Design review of an antibody Fv against ferrous iron transport protein A

Target, ferrous iron transport protein A from Acidobacteriota: MDRTLADVADASDGRLLEIADVTGNGADSRRLREIGFCTGAPVRFIRRAPLGDPAMYELRGALMSLRRSEAQRIRVHRAGA

Starting Fv, with heavy (HC) and light (LC) chains each numbered sequentially: VH: EVQLVESGGGLVQPGGSLRLSCAASGFTISDYYMDWVRQAPGKGLEWVADVDIKRNKIIYNQRFKGRFTLSVDRSKNTLYLQMNSLRAEDTAVYYCARESSISFPMEYWGQGTLVTVSS VL: DIQMTQSPSSLSASVGDRVTITCKASQDIVKALAWYQQKPGKAPKLLIYSASKLQTGVPSRFSGSGSGTDFTLTISSLQPEDFATYYCQQIYNNLPTFGQGTKVEIK

Structure prediction before any mutation:
Amino acid sequence: MDRTLADVADASDGRLLEIADVTGNGADSRRLREIGFCTGAPVRFIRRAPLGDPAMYELRGALMSLRRSEAQRIRVHRAGA
Amino acid sequence: EVQLVESGGGLVQPGGSLRLSCAASGFTISDYYMDWVRQAPGKGLEWVADVDIKRNKIIYNQRFKGRFTLSVDRSKNTLYLQMNSLRAEDTAVYYCARESSISFPMEYWGQGTLVTVSS
Amino acid sequence: DIQMTQSPSSLSASVGDRVTITCKASQDIVKALAWYQQKPGKAPKLLIYSASKLQTGVPSRFSGSGSGTDFTLTISSLQPEDFATYYCQQIYNNLPTFGQGTKVEIK
Repeated sequence: MDRTLADVADASDGRLLEIADVTGNGADSRRLREIGFCTGAPVRFIRRAPLGDPAMYELRGALMSLRRSEAQRIRVHRAGA
Repeated sequence: EVQLVESGGGLVQPGGSLRLSCAASGFTISDYYMDWVRQAPGKGLEWVADVDIKRNKIIYNQRFKGRFTLSVDRSKNTLYLQMNSLRAEDTAVYYCARESSISFPMEYWGQGTLVTVSS
Repeated sequence: DIQMTQSPSSLSASVGDRVTITCKASQDIVKALAWYQQKPGKAPKLLIYSASKLQTGVPSRFSGSGSGTDFTLTISSLQPEDFATYYCQQIYNNLPTFGQGTKVEIK
């Protein structure tokens, strides 16, 4: 089942996940793919900012902050294989 | 109603084989991550394997050194665990479980099936 | 592998007592921790996920806390039906591991 990275931040548990895809064809979605949110990339939630947004994620070992509106475009599944 | 029913356990001699079944009802197993977990008598829980059925990706606990094979029959909504080269330490109740689709703990469990390996 | 160590291994308590069980991870797992209850002869039952979130249908006397390496399950007022063994589990990586269990006995 595919959830968004925003749904993962709501759970806030830090489980290792894998990018399924980035939804949408606009410039924002294209930019997310260009910075590394590609199918198969490992990602996990790390923490929220004190005000609850943005949230920090680890993508391929690098820390990145995303606002909820950005994280909602990123579909993920459990890293399995 | 979500149900998981394990079967196929029994008494087997060391070196033997068994195939366990986990029949699922109330949901389509290909939509979820499914697990096998075992518990030796009087002992704690030990994770055996899981599967992302949608992506056909399986992860095994390496402690079993390739002796166990997980498979799925989507048409029967059933998960299997093939156990080969069984040893006395494999004596346990074997559970199947369905993971939560959001946070991924094991939220539904079957009743378990007992495997006894004795010489 | 990430080792999960529970304390105590067993405890005895009276109905109405506040019971605390701890679970320590060998590395930072953020909040990727679940708690299960298992009664004799039964399958485990999920109580807490994401360290502190209560599974649907679980009584509110159960609560979880912690982040990083140190986690706690609390039963605020122990009931007769809470006699069971409790397990923590990390799901931080692809090789989930359980704690060894804590047996709660009623005096």

All structures and outcomes here were computed, and none was confirmed by experiment.

Round 1. HC R55S in CDR-H2, HC S103R in CDR-H3 and LC N94Y in CDR-L3 seemed to diminish predicted affinity greatly. HC R55 had formed a salt bridge with target D2 and a hydrogen bond to target H77, and the short serine reached neither. New packing, of HC R103 on target A11 and LC Y94 on target G80 and A81, apparently did not compensate. The starting design remained the incumbent.

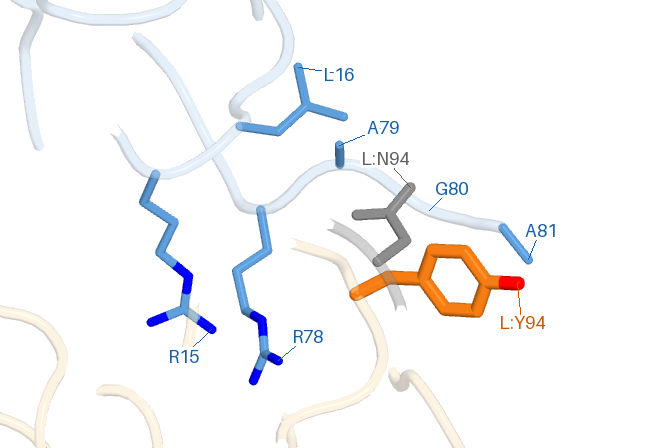
LC N94Y near target A79, G80 and A81, with the old side chain gray, the new one orange and target residues blue. Here and below, any dashes link polar atoms that lie close in one sampled model; the discussion ignores those that don't recur across predictions.

Round 2. LC V30T in CDR-L1 was expected to weaken binding. Valine had rested against target G14, which the similarly sized but more polar threonine only grazed. The backbone hydrogen bond between LC Y92 and target L16 also disappeared, and the edit was dropped.

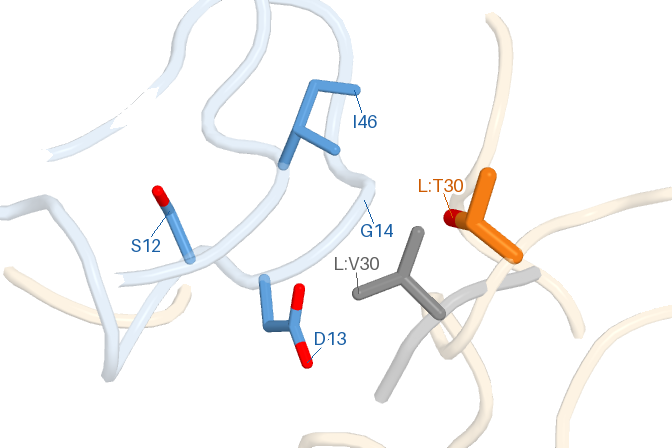
LC V30T beside target D13 and G14.

Round 3. Model output for LC I91D and P96I, both in CDR-L3, was essentially unaltered binding to the target. The aspartate formed a salt bridge with target R15, while LC position 96 stayed out of contact. Losses may have offset the new charge pair, including the backbone hydrogen bond from LC position 91 to that arginine and the packing of HC I102 on target R3. The incumbent stood.

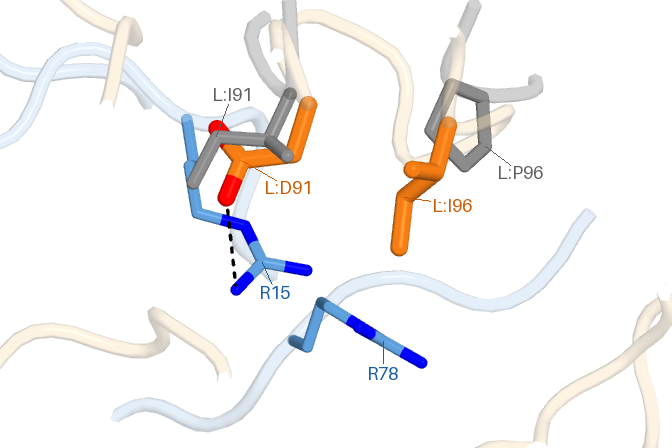
LC I91D and P96I with target R15 and R78.

Round 4. With LC N93M in CDR-L3, the modelled association with the target seemed to deteriorate. The position gave up its backbone hydrogen bond to target R15, and methionine found little to pack against. The distant salt bridge from HC R55 to target D2 went too, suggesting a wider disturbance. The edit was set aside.

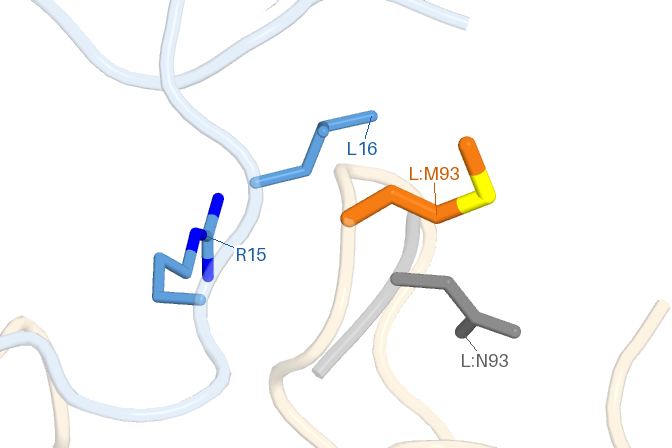
LC N93M near target R15 and L16.

Round 5. LC V30T, I91D and N93M together seemed to enhance predicted affinity, giving a new incumbent. LC D91 formed a salt bridge with target R15 and this time kept the backbone hydrogen bond, while LC T30 and M93 only skimmed the target. The pose shifted, moving HC Y33 from target R78 to target R3 and H77. V30T and N93M had each hurt alone, so the benefit probably depended on the combination and its altered pose.

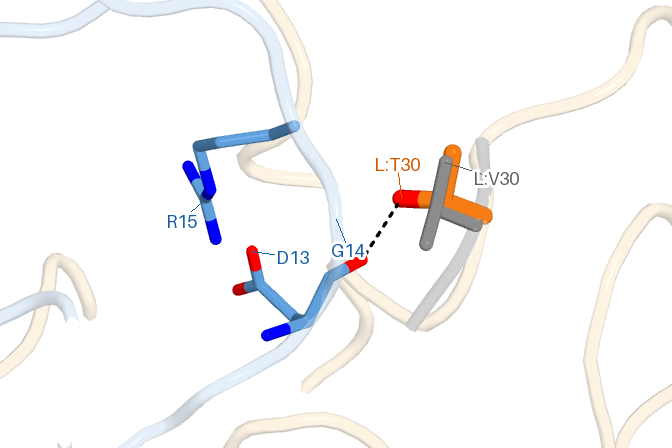
LC V30T near target D13, G14 and R15, with the old binder laid onto the new pose.

Round 6. HC Y33T in CDR-H1 and LC Y49H in the framework were expected to improve binding. Threonine replaced the ring's packing against target R3 and H77 with a hydrogen bond to that arginine. HC D52 and K57 gained hydrogen bonds to target H77, perhaps because the smaller residue left room. LC H49 made only glancing contact with target A9, but neither edit was tested alone. Both were carried forward.

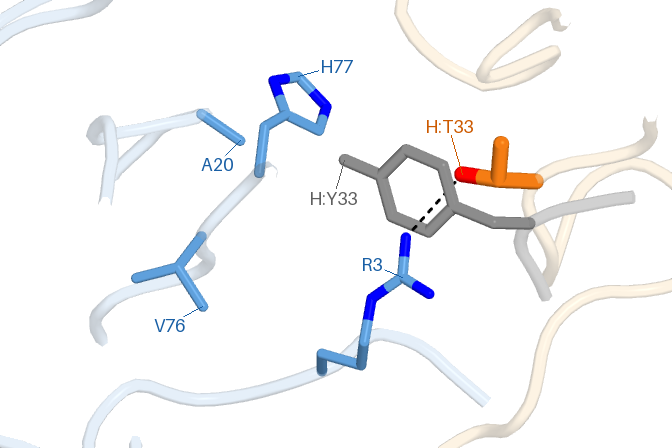
HC Y33T with target R3 and H77.

Round 7. For LC P96L in CDR-L3, the model indicated impaired binding. Proline and leucine both lay against target R78, so the contacts did not explain the result. Proline's compact, rigid ring may have suited the loop better, and it was retained.

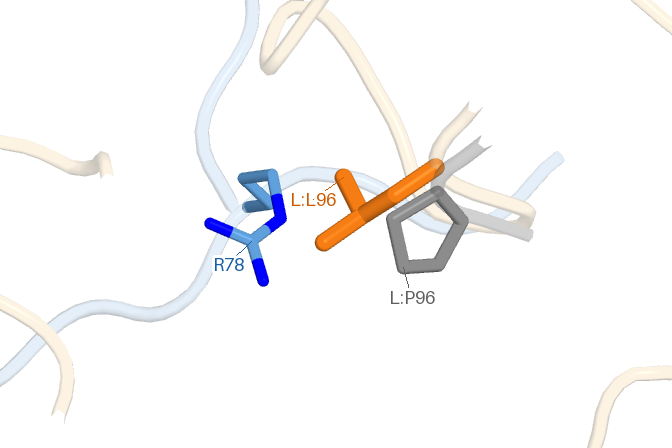
LC P96L beside target R78.

Round 8. With HC R55K in CDR-H2, the computed association seemed to weaken. Arginine had formed salt bridges with target D2 and D21, whereas lysine merely packed against the latter. The charge was unchanged, so arginine's reach and broad guanidinium group were probably what spanned these acids. The incumbent was kept.

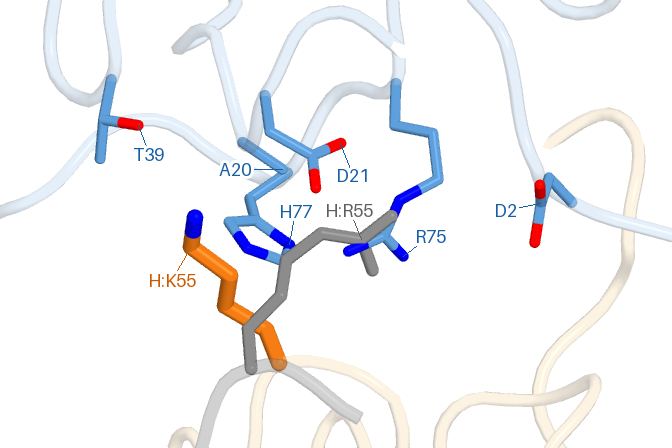
HC R55K among target D2, A20, D21 and R75.

Round 9. HC D50S in CDR-H2 and LC D91H in CDR-L3 seemed to diminish predicted affinity sharply and were rejected. In the incumbent, HC D50 paired with target R78 and LC D91 with target R15. Removing the acids facing these arginines was a plausible cause, but the variant could not be placed reliably, leaving its contacts unknown.

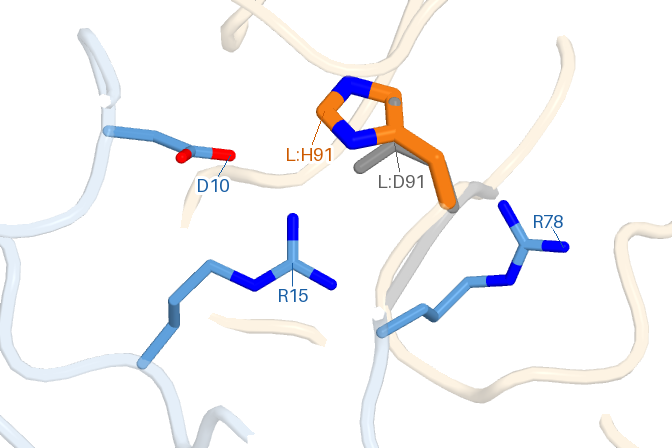
LC D91H near target D10, R15 and R78, with the variant laid onto the incumbent's pose.

Round 10. HC T33I in CDR-H1 and the reversion LC M93N in CDR-L3 were expected to weaken binding greatly. Isoleucine, lacking a hydroxyl, lost the hydrogen bond to target R3 and settled against target R78, while LC N93 found no lasting partner. The pose moved, separating HC D52 from target H77 and breaking the salt bridge from HC R55 to target D21. Neither edit was kept.

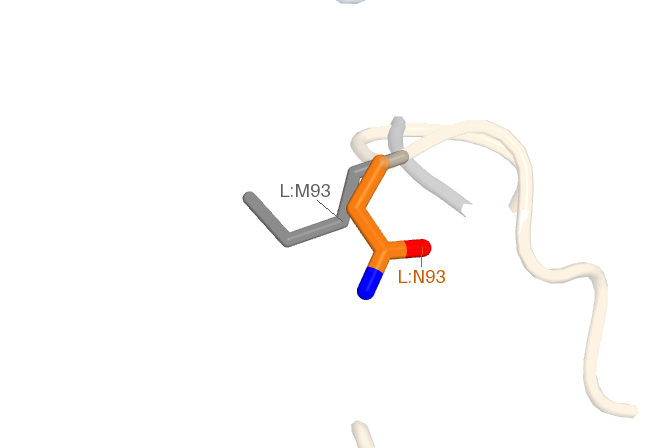
LC M93N, with the old binder laid onto the new pose and no target residue close enough to draw.

Round 11. Model output for HC D50Q and D52Y in CDR-H2 with HC S100E in CDR-H3 was severely impaired binding. Neutral glutamine forfeited the salt bridge to target R78. Tyrosine exchanged the hydrogen bond to target H77 for others to target M1 and D2, and glutamate preserved the existing backbone bond to target R3. The new contacts at the target's N-terminus appeared to be poor substitutes, and the incumbent stayed.

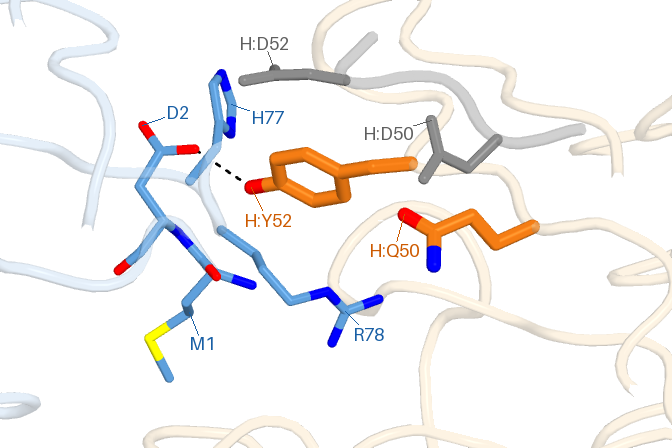
HC D52Y and D50Q with target M1, D2, H77 and R78.

Round 12. With HC D52N in CDR-H2 and HC F104V in CDR-H3, the predicted association seemed to deteriorate badly. No dependable pose emerged. HC F104 had nestled among target R3, V8, R15, L17, H77 and R78, a space that valine was probably too small to fill. The bond from HC D52 to target H77 may also have suffered, so the blame could not be divided. Both edits were discarded.

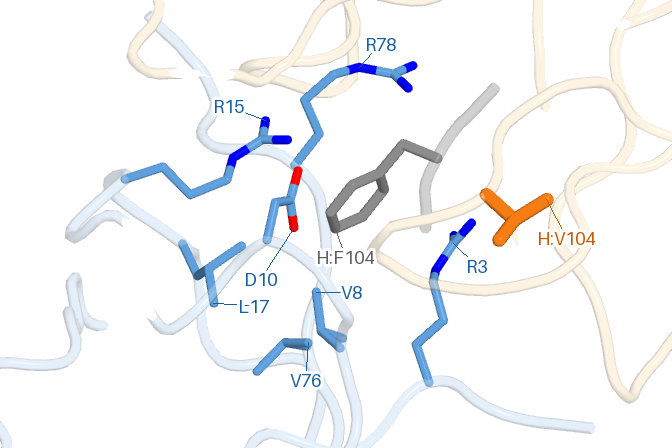
HC F104V among target R3, V8, R15, L17 and R78, with the variant laid onto the incumbent's pose.

Round 13. The reversions HC T33Y and LC M93N, together with LC P96L, seemed to diminish computed affinity greatly. Tyrosine returned to target H77 and gave up threonine's hydrogen bond to target R3. HC D52 and K57 lost their bonds to that histidine, consistent with crowding by the ring. LC N93 touched target A81 and LC L96 still met target R78, though that leucine had already hurt alone. The incumbent was unchanged.

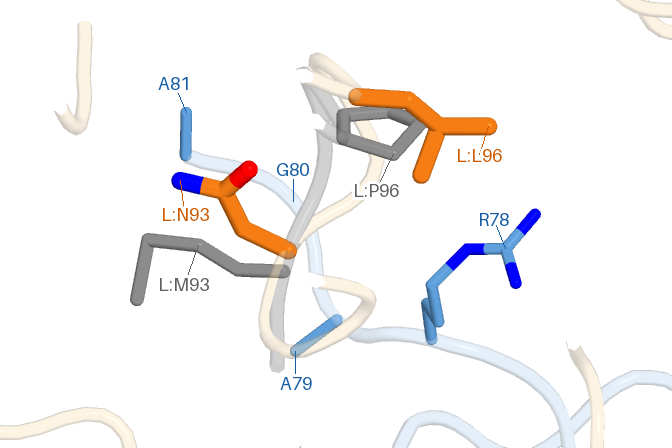
LC M93N and P96L along target R78 to A81.

Round 14. LC A32R in CDR-L1 and LC N94Q in CDR-L3 were expected to weaken binding severely and were dropped. LC N94 had hydrogen-bonded to target R78 and A79, while LC A32 sat at the fringe of target D10 and R15. The longer amide may have fitted poorly, or the new arginine may have crowded and repelled target R15, but there was no trustworthy pose to check.

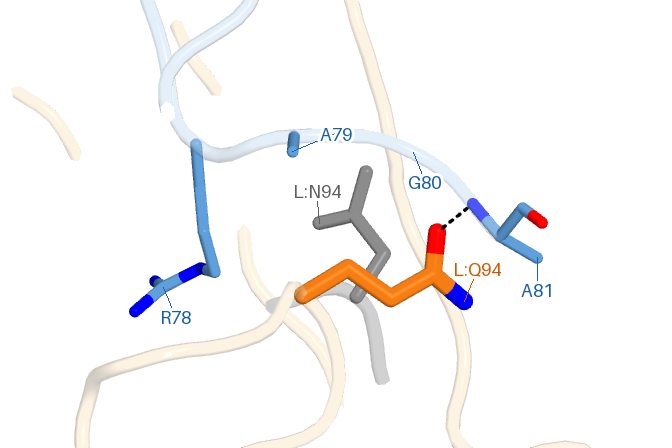
LC N94Q beside target R78, A79 and G80.

Round 15. For HC S100Y in CDR-H3, LC S50F in CDR-L2 and LC P96F in CDR-L3, the model indicated impaired binding. LC F50 gained packing against target V8 and A11, and LC F96 stayed against target R78. However, HC position 100 lost its backbone hydrogen bond to target R3, and HC K57 its bond to target H77. The added aromatic surface apparently did not repay these losses, and the incumbent held.

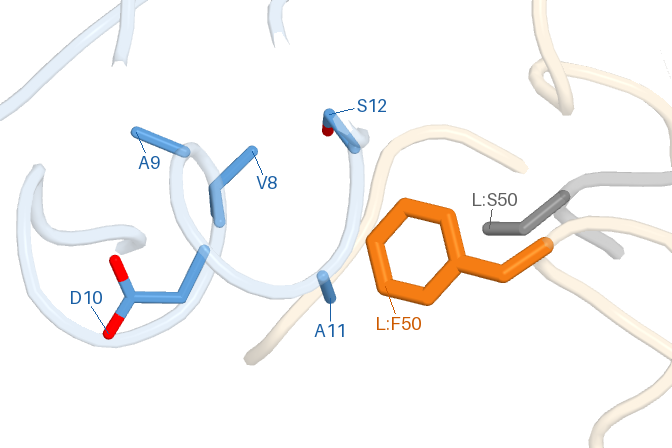
LC S50F near target V8, A9, D10 and A11.

Round 16. With HC S101Q in CDR-H3 and LC Y92F and N94S in CDR-L3, the modelled association seemed to deteriorate. Glutamine added a hydrogen bond to the backbone of target M1, and phenylalanine preserved tyrosine's contacts with target R15. Serine kept the backbone bond to target A79 but lost the hydrogen bond to target R78 and packing on target G80, making it the likeliest cause. None of the edits was adopted.

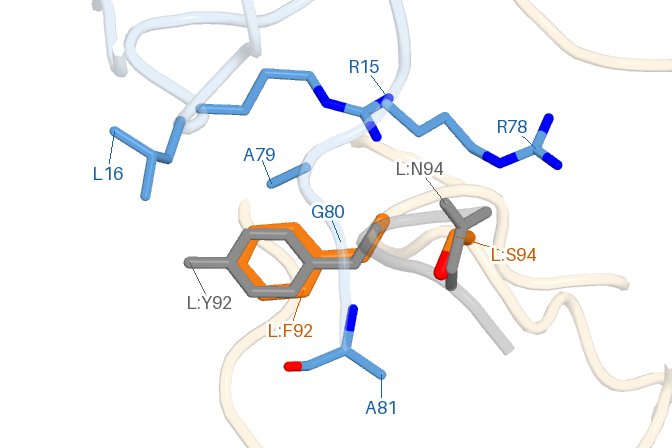
LC N94S and Y92F with target R15, R78, A79 and G80.

Round 17. HC P105A in CDR-H3 seemed to enhance predicted affinity and entered the incumbent. Neither residue made persistent contact with the target, so the effect was presumably indirect, perhaps a relaxation of the loop next to HC F104. HC E99 gained packing against target R3 and LC S50 against target D10, while HC S100 lost its backbone bond to target R3.

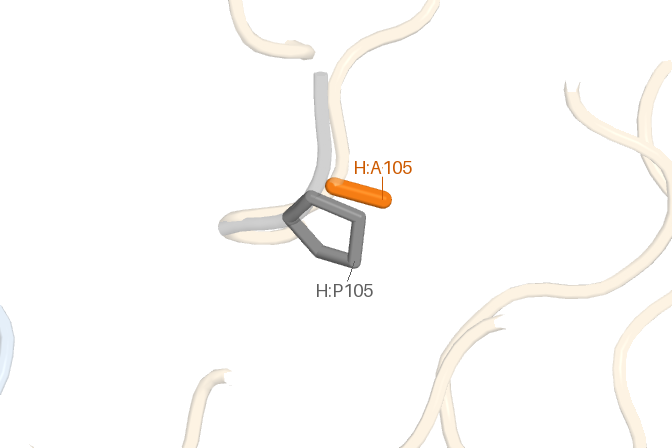
HC P105A, with no target residue close enough to draw.

Round 18. HC K57M in CDR-H2 and LC P96E in CDR-L3 were expected to weaken binding greatly. Methionine still lay against target H77 and glutamate added a salt bridge to target R78, so the contacts offered little explanation, although HC E99 lost its packing on target R3. Another acid near HC D50 and E99 may have been unfavorable, as may the loss of proline or of lysine's charge. Both edits were rejected.

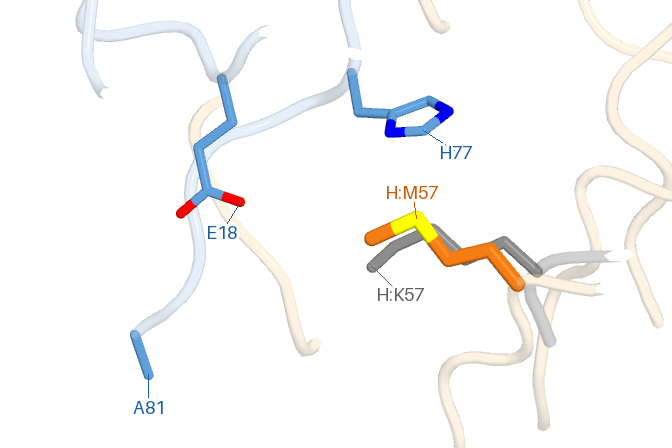
HC K57M near target E18, H77 and A81.

The best design came from round 17 and was predicted to bind far better than the start. It carried HC Y33T and P105A with LC V30T, Y49H, I91D and N93M.

Final Fv: VH: EVQLVESGGGLVQPGGSLRLSCAASGFTISDYTMDWVRQAPGKGLEWVADVDIKRNKIIYNQRFKGRFTLSVDRSKNTLYLQMNSLRAEDTAVYYCARESSISFAMEYWGQGTLVTVSS VL: DIQMTQSPSSLSASVGDRVTITCKASQDITKALAWYQQKPGKAPKLLIHSASKLQTGVPSRFSGSGSGTDFTLTISSLQPEDFATYYCQQDYMNLPTFGQGTKVEIK

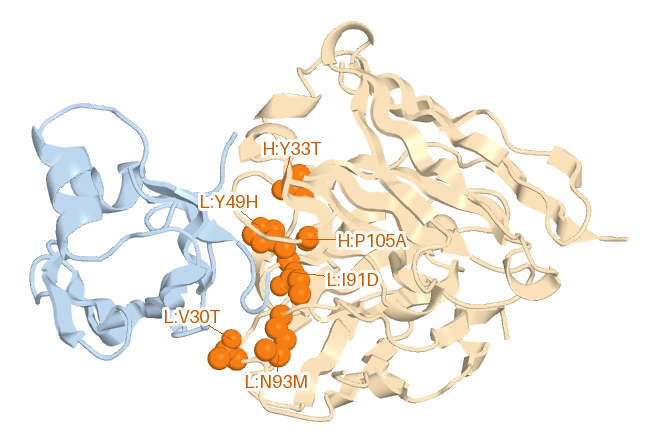
The final complex, with the target pale blue, the binder pale orange and side chains that differ from the start as orange spheres.

Against this target, the predictions favored a large aromatic residue at HC F104 surrounded by acids matched to the target's arginines: HC D50 to R78, HC E99 to R3 and R78, and LC D91 to R15. They preferred arginine over lysine at HC position 55, where it spanned target D2 and D21. Compact polar residues supplied hydrogen bonds, from HC T33 to target R3, HC D52 to target H77 and LC N94 to target R78. Alanine was favored over proline at HC position 105, whereas no variant replacing LC P96 came out ahead.

Most of these preferences rested on grouped edits and the final contacts, with single edits supporting HC R55, HC A105 and LC P96. Within that limit, the predictions argued against removing the paired acids, shrinking HC F104, enlarging HC T33 or resizing LC N94. They also gave no reward for extra packing or an extra salt bridge gained at the expense of established contacts.